Q: The target is a bacterial nucleotidyltransferase: MRDTKERLQDMLEAIAAIERYSNRDRSTFEQDELLQVWFLYHLQIIGEAARALPKEVRALAPDIPWPKIIGMRNVLVHGYFAVDKDIVWEAVTRDIPTLKFALEGLLKKLEQLGYGG

The starting binder is a nanobody, numbered sequentially along its chain: EVQLVESGGGVVQPGGSLRLSCAASGFTFSTAFLYWYRQAAGIERELIASIPPGGGPAYVDSVKGRFTISRDNSENTMYLQMNSLRAEDTGLYYCAAFGRRRGRKSEYWGQGTLVTVSS

A model of the two together, with the target as the first chain:
Amino acid sequence: MRDTKERLQDMLEAIAAIERYSNRDRSTFEQDELLQVWFLYHLQIIGEAARALPKEVRALAPDIPWPKIIGMRNVLVHGYFAVDKDIVWEAVTRDIPTLKFALEGLLKKLEQLGYGG
Amino acid sequence: EVQLVESGGGVVQPGGSLRLSCAASGFTFSTAFLYWYRQAAGIERELIASIPPGGGPAYVDSVKGRFTISRDNSENTMYLQMNSLRAEDTGLYYCAAFGRRRGRKSEYWGQGTLVTVSS
């Protein structure tokens, strides 16, 4: 129960790190290796934390595309040089803002159900 | 209880070299994502180099080829080797980490070490 809240907080902190630089344009992202590694690392953290969540916790937020979020970990783990930049860019610019709001709602729901402290 | 302590800053002439160190304690160093920022007067901090726990260092273009980030997990220390220094490299250099402590992954910052490049 405490571990579940901590995994969600890890995800939200990683999202905040991504958002620090997510207002850069596509051209900057394409040419900035440091920015690419920054996004890849934090997307990996989100995927790993999501995978560590119990299935019953994930079921409380069925609108979150959990297989997609967890699957980002698998793509990103195989190496920074083999990563599809379109997938990373779509995750950062499209998926992350939606995921942020959904995770905040899930954390509140868990507190109401007594899951964490 | 978390400490990141930078050292190795100083005054150097253009074209010179410095090696910065970041001694770390209070979090799991070997699995941490480590990085350096720098801050010139009146400017926001600039992320300049990173080294993930699995390797694969990355750099901003302005330092690529001149700076080398490295880590020594046995000494809980990160380094930044700075060669071919230029006046625009002057600034306060911060080490930082995303590290695990008591089951949480958090960002930690050092206090900075000053690098001055002047003729």

A: Every structure here is a prediction, and each verdict on binding is computed from those structures rather than measured.

Q: The first trial is R102H in the binder's CDR3, where Arg102 only grazes target Glu6. Is it predicted to improve, impair or maintain binding?

A: It likely impairs binding severely. The variant has no reliable placement on the target, and so faint a contact does not explain so large a drop. The starting design remains the running best.

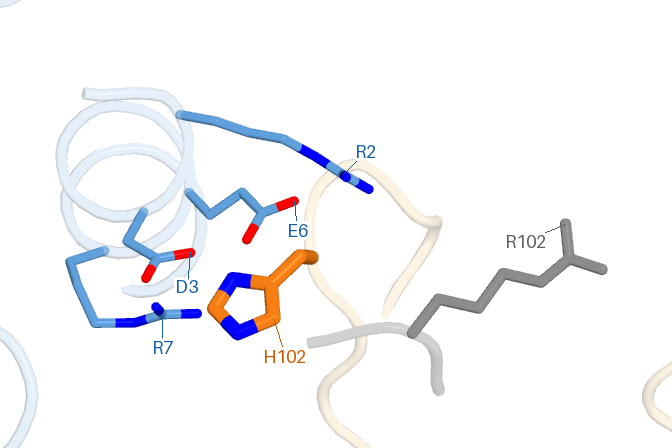
R102H is overlaid on the earlier pose, with the old side chain gray, the new one orange, and target Arg2, Asp3, Glu6 and Arg7 blue. These views use one predicted model apiece and draw its polar contacts as dashes; the text goes by what most predictions agree on, which may be fewer bonds.

Q: Binder Arg100 forms a salt bridge with target Asp10 but sits near the like-charged target Arg7. Is the R100T variant expected to bind worse?

A: Yes, far worse. The binder shifts, Thr100 rests against target Ile45 and Glu48, binder Tyr35 leaves target Trp38, and binder Tyr37 loses its hydrogen bonds to target Arg20 and Tyr21. The arginine may help hold the original orientation.

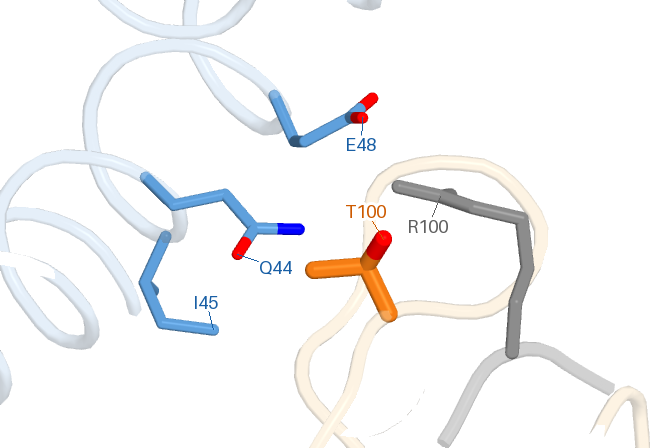
R100T appears near target Gln44, Ile45 and Glu48, with the old binder overlaid on the new pose.

Q: Binder Gly103 makes a backbone hydrogen bond to target Arg7, and binder Ser106 brushes target Glu13. True or false: G103N with S106E would favor predicted binding.

A: False; the pair is predicted to disfavor it strongly. No dependable complex emerges, and this trial alone cannot separate the two swaps.

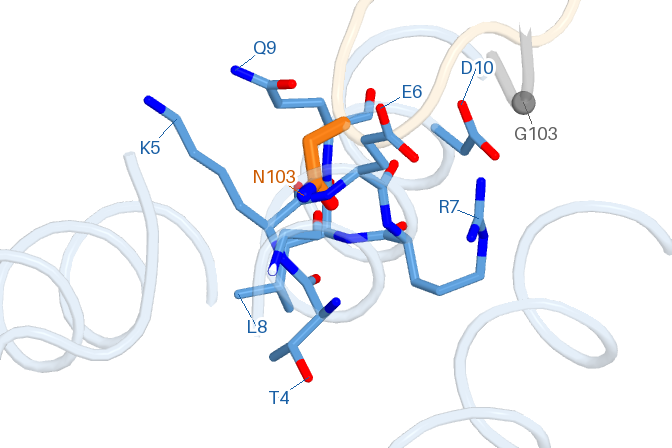
G103N is overlaid on the earlier pose near target residues including Glu6, Arg7, Gln9 and Asp10.

Q: Then take G103N alone, at that same backbone contact with target Arg7. What is its estimated effect?

A: It likely impairs binding greatly, again leaving no convincing pose. In this design, the swap does harm even without S106E. The loop may rely on glycine's flexibility in its present sequence, though no contacts confirm that.

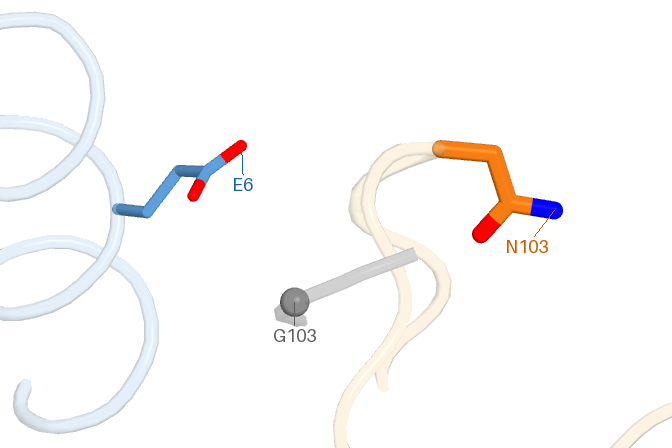
G103N is overlaid on the earlier pose beside target Glu6.

Q: Binder Pro53, in CDR2, skims target Tyr41. Binder Lys105, in CDR3, hydrogen bonds to that tyrosine, lies against target Ile45 and has a backbone hydrogen bond to target Asp10. Is P53D with K105L predicted to bind worse?

A: No, better, and both swaps enter the running best. Asp53 makes no lasting contact. Leu105 gives up the Tyr41 bond but keeps the Asp10 and Ile45 contacts, while binder Phe98 now meets Tyr41. A nonpolar side chain plausibly suits the surface around Ile45, but neither swap can take the credit alone.

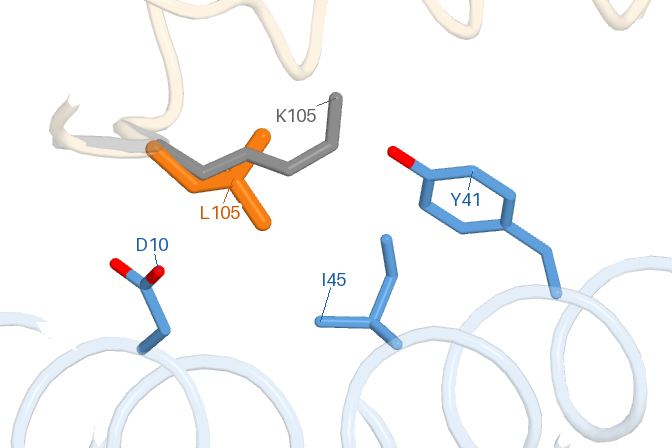
K105L is shown with target Asp10, Tyr41 and Ile45.

Q: L105I changes that leucine, with its contacts to target Asp10 and Ile45. True or false: relative to the running best, it would favor modelled binding.

A: True, and Ile105 is carried forward. It keeps both contacts, while binder Arg100 loses its salt bridge to target Asp10. The contacts do not explain the gain; perhaps branching closer to the backbone steadies the loop.

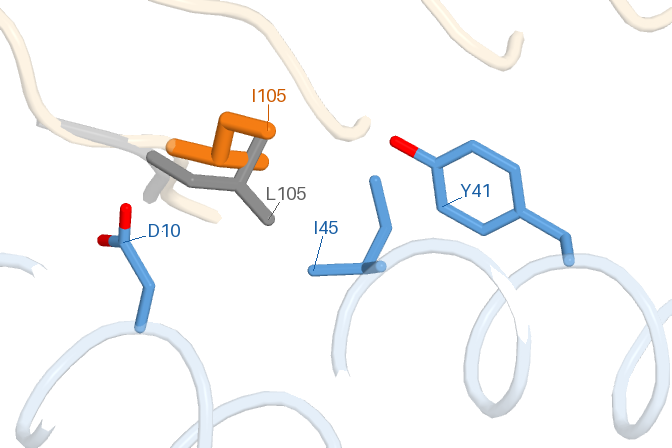
L105I is shown with target Asp10, Tyr41 and Ile45.

Q: In CDR1, binder Phe33 nestles against target Val37, Trp38 and Tyr41. Estimate whether F33Y improves, impairs or maintains binding.

A: It likely impairs binding sharply, and the binder's position becomes uncertain. Tyrosine adds only a hydroxyl, which suggests that this hydrophobic patch has no room or hydrogen-bond partner for it.

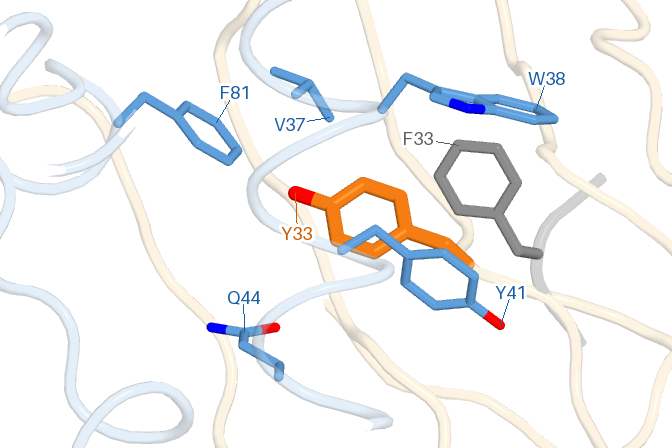
F33Y is shown with target Val37, Trp38, Tyr41, Gln44 and Phe81.

Q: Binder Pro52, in CDR2, just reaches target Val37. Is P52M expected to weaken binding?

A: No, predicted binding is about equal, so proline stays. Met52 lies against target Val37 and Tyr41, but the cost of ordering a flexible side chain may cancel the extra contact.

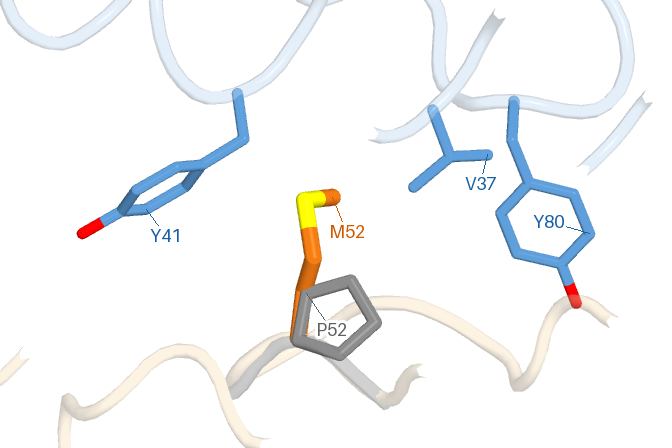
P52M is shown with target Val37, Tyr41 and Tyr80.

Q: Now G103N is tried on the current running best, where Gly103 still has its backbone bond to target Arg7. True or false: it would favor predicted binding.

A: False; binding would be essentially unaffected, and glycine stays. Asn103 keeps that bond, hydrogen bonds to target Asp3 and Glu6, and leans on Glu6. Since the same swap is so damaging in the starting design, the changes at binder positions 53 and 105 seem to make it tolerable.

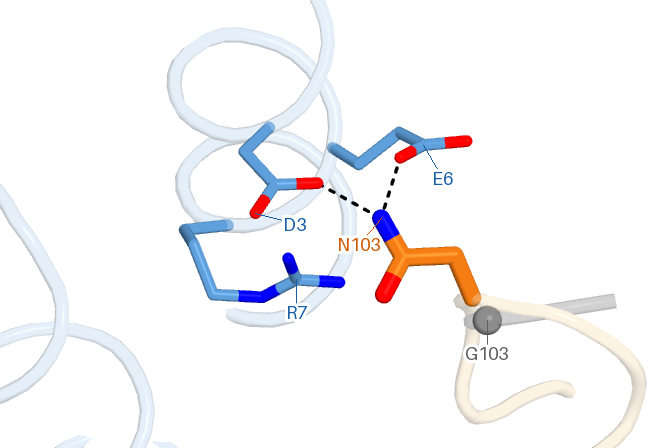
G103N is shown with target Asp3, Glu6 and Arg7.

Q: Binder Arg104 lies along target Glu6 and Gln9, hydrogen bonds to Gln9, and forms salt bridges with target Asp10 and Glu13. What is the estimate for R104Y?

A: It likely maintains binding and is not adopted. Tyr104 keeps only the Glu6 contact. Binder Phe98 trades target Tyr41 for Glu13, binder Phe33 leaves target Val37, and binder Glu107 nears the like-charged Glu13. Binder Arg100 regains its salt bridge with Asp10, which may offset the losses.

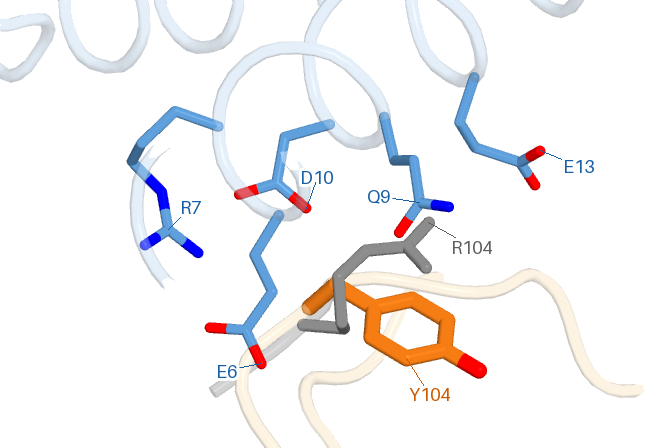
R104Y is shown with target Glu6, Arg7, Gln9, Asp10 and Glu13.

Q: Binder Arg102 still only grazes target Glu6. Is the R102Y variant predicted to bind worse?

A: No, about equally, and arginine stays. Tyr102 touches Glu6 just as lightly, so a positive charge here appears unnecessary, at least in this design.

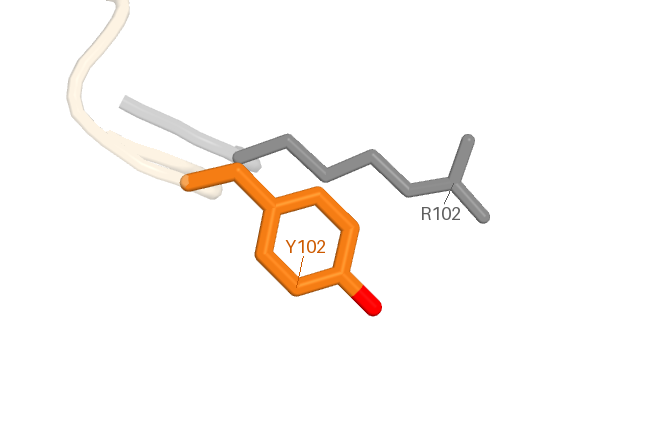
R102Y is shown with no target residue near enough to draw.

Q: Binder Ala58, in CDR2, fits against target Glu33, Leu34 and Val37. True or false: A58N would favor binding in the prediction.

A: False; it would disfavor binding heavily, with no trustworthy pose to inspect. A methyl group probably fits this snug, partly hydrophobic spot where a larger, polar amide cannot.

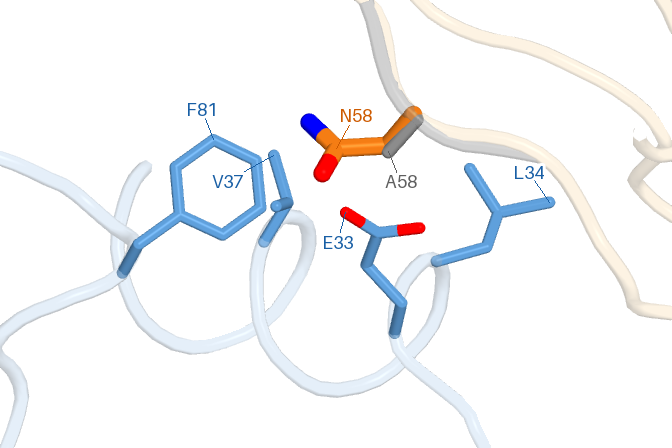
A58N is overlaid on the earlier pose near target Glu33, Leu34, Val37 and Phe81.

Q: Binder Tyr35, in CDR1, rests on target Trp38. Is Y35N predicted to improve, impair or maintain binding?

A: It likely improves binding, and Asn35 joins the running best. It scarcely reaches Trp38, but binder Phe33 gains contact with target His42, binder Pro52 settles on target Val37, and binder Tyr59 makes a backbone hydrogen bond to target Glu33. Removing the bulky ring may let the surrounding surface seat more closely.

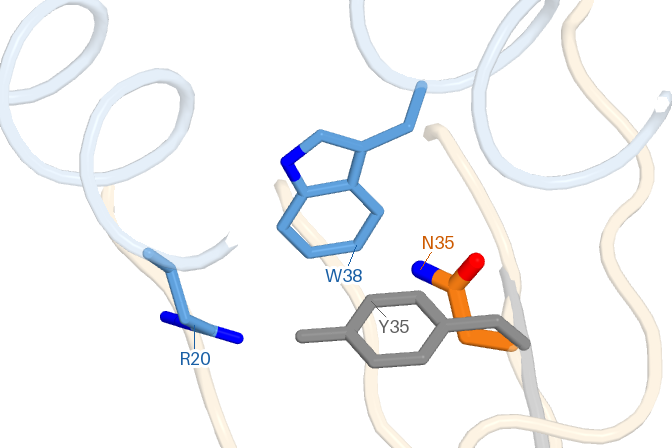
Y35N is shown with target Arg20 and Trp38.

Q: Binder Arg102 brushes target Glu6, and binder Glu107 forms a salt bridge with target Arg20. Is R102L with E107P expected to bind worse?

A: Yes, much worse. Leu102 still brushes Glu6, Pro107 has no stable contact, and binder Tyr59 loses its bond to target Glu33. Losing the salt bridge or constraining the backbone with proline could be responsible, but R102L may contribute too.

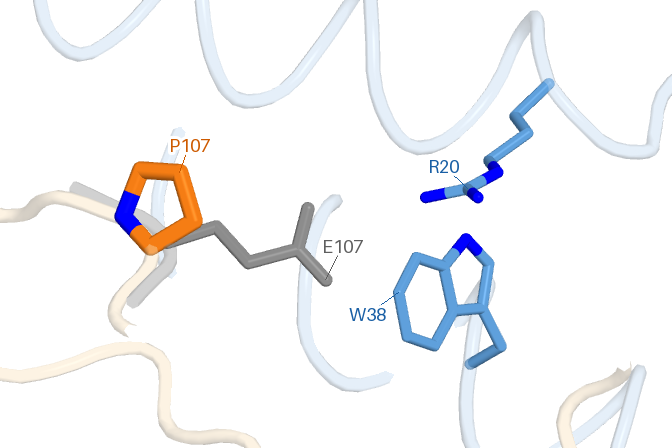
E107P is shown with target Arg20 and Trp38.

Q: G103L replaces the binder glycine that has the backbone bond to target Arg7. True or false: it would favor computed binding.

A: False; binding would stay about level, and the swap is not kept. Leu103 preserves the bond and adds contact with target Glu6. As with the later G103N trial, the loop now seems to accept a side chain without profiting from it.

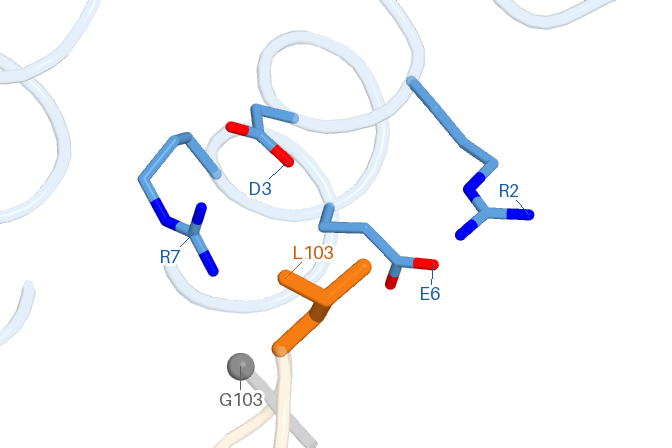
G103L is shown with target Arg2, Asp3, Glu6 and Arg7.

Q: Binder Ser50, in CDR2, lightly touches target Leu34. Estimate the effect of S50F on binding.

A: It likely impairs binding badly. Phe50 presses on target Leu34, Val37 and Trp38, and binder Leu47 picks up target Tyr21. However, binder Phe33 and Pro52 both lose Val37, and binder Ala58 loses target Glu33. The ring seems to act as a wedge that displaces its neighbors.

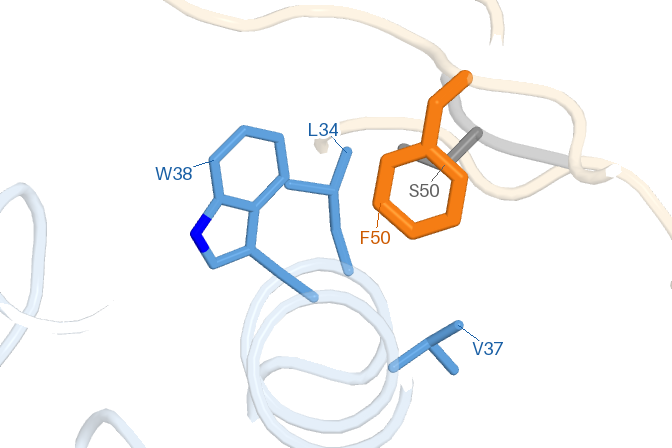
S50F is shown with target Leu34, Val37 and Trp38.

Q: Binder Gly56, also in CDR2, has no consistent contact with the target. Is the G56F variant predicted to bind worse?

A: No, about equally, so glycine remains. Phe56 reaches target Phe81, but this contact may be too peripheral to matter.

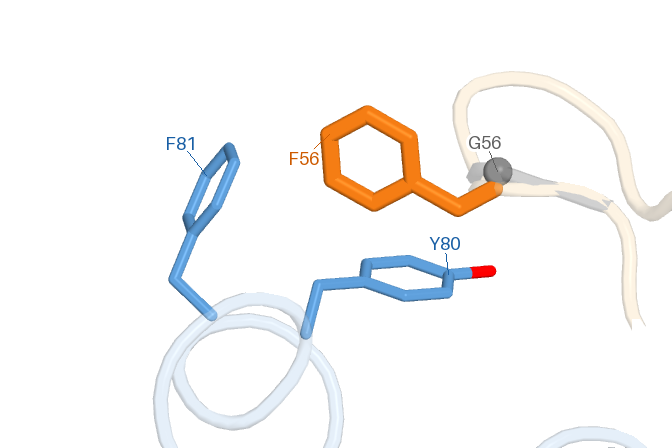
G56F is shown with target Tyr80 and Phe81.

Q: Binder Pro52 now sits against target Val37 and Tyr80. True or false: relative to the running best, P52F would favor predicted binding.

A: False; binding would be largely unchanged, and proline is retained. Phe52 contacts target Val37, Leu40 and Tyr41 but not Tyr80, and binder Phe33 loses target His42. The gains and losses plausibly balance.

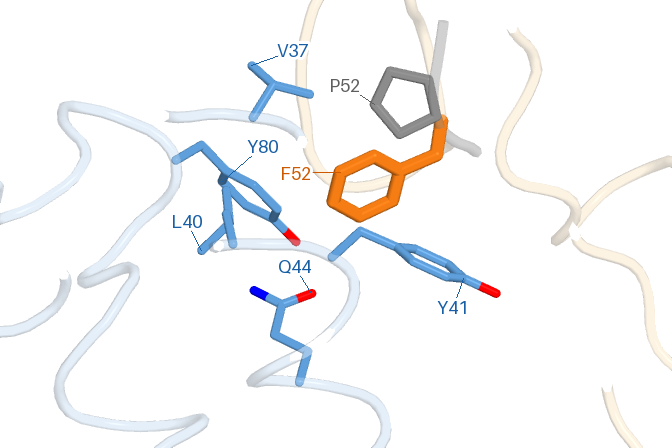
P52F is shown with target Val37, Leu40, Tyr41, Gln44 and Tyr80.

Q: Which design is best overall?

A: The one carrying Y35N, P53D and K105I, which is predicted to bind far better than the start, with a confidently modelled interface: EVQLVESGGGVVQPGGSLRLSCAASGFTFSTAFLNWYRQAAGIERELIASIPDGGGPAYVDSVKGRFTISRDNSENTMYLQMNSLRAEDTGLYYCAAFGRRRGRISEYWGQGTLVTVSS

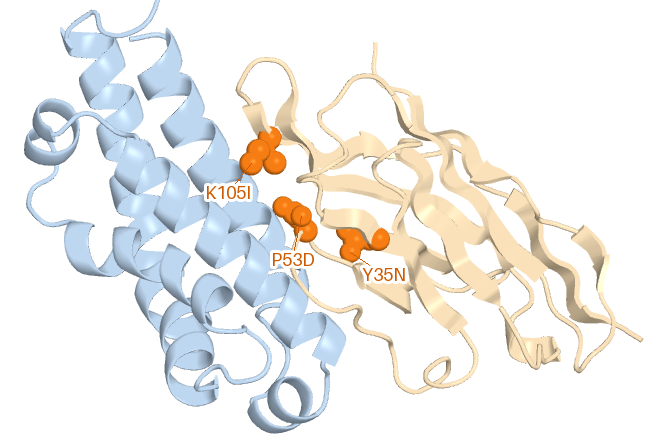
The final complex shows the target in pale blue and the binder in pale orange, with the side chains changed from the start as orange spheres.

Q: What does this target want from a binder?

A: The predictions favor a closely fitted nonpolar core over the target's helical Leu34, Val37, Trp38, Tyr41 and His42. The binder covers it with aromatic Phe33 and Phe98, aliphatic Leu47 and small Ala58. Compact side chains at binder positions 35 and 50 seem to let that core seat, and isoleucine is the best residue tried at 105, against target Ile45.

Around the core, the favored design pairs binder Lys64 with target Glu33, binder Glu107 with target Arg20, and binder Arg100 and Arg104 with target Asp10, although tyrosine can replace Arg104. Binder Tyr37 hydrogen bonds to target Arg20, and binder positions 59, 103 and 105 add backbone hydrogen bonds. The roles of binder Tyr37, Leu47, Tyr59, Lys64 and Phe98 rest on modelled contacts alone, since no trial changes them.

The predictions argue against a hydroxyl on binder Phe33, an amide at 58, a large ring at 50, threonine at 100, and R102L combined with E107P. Swaps at 102 and 103 call for caution, since those tried in the starting design are very costly, while later single swaps are merely neutral. Extra contacts from binder positions 52, 56 and 103 bring no predicted gain, so the predictions favor a well-seated core over simply touching more of the target.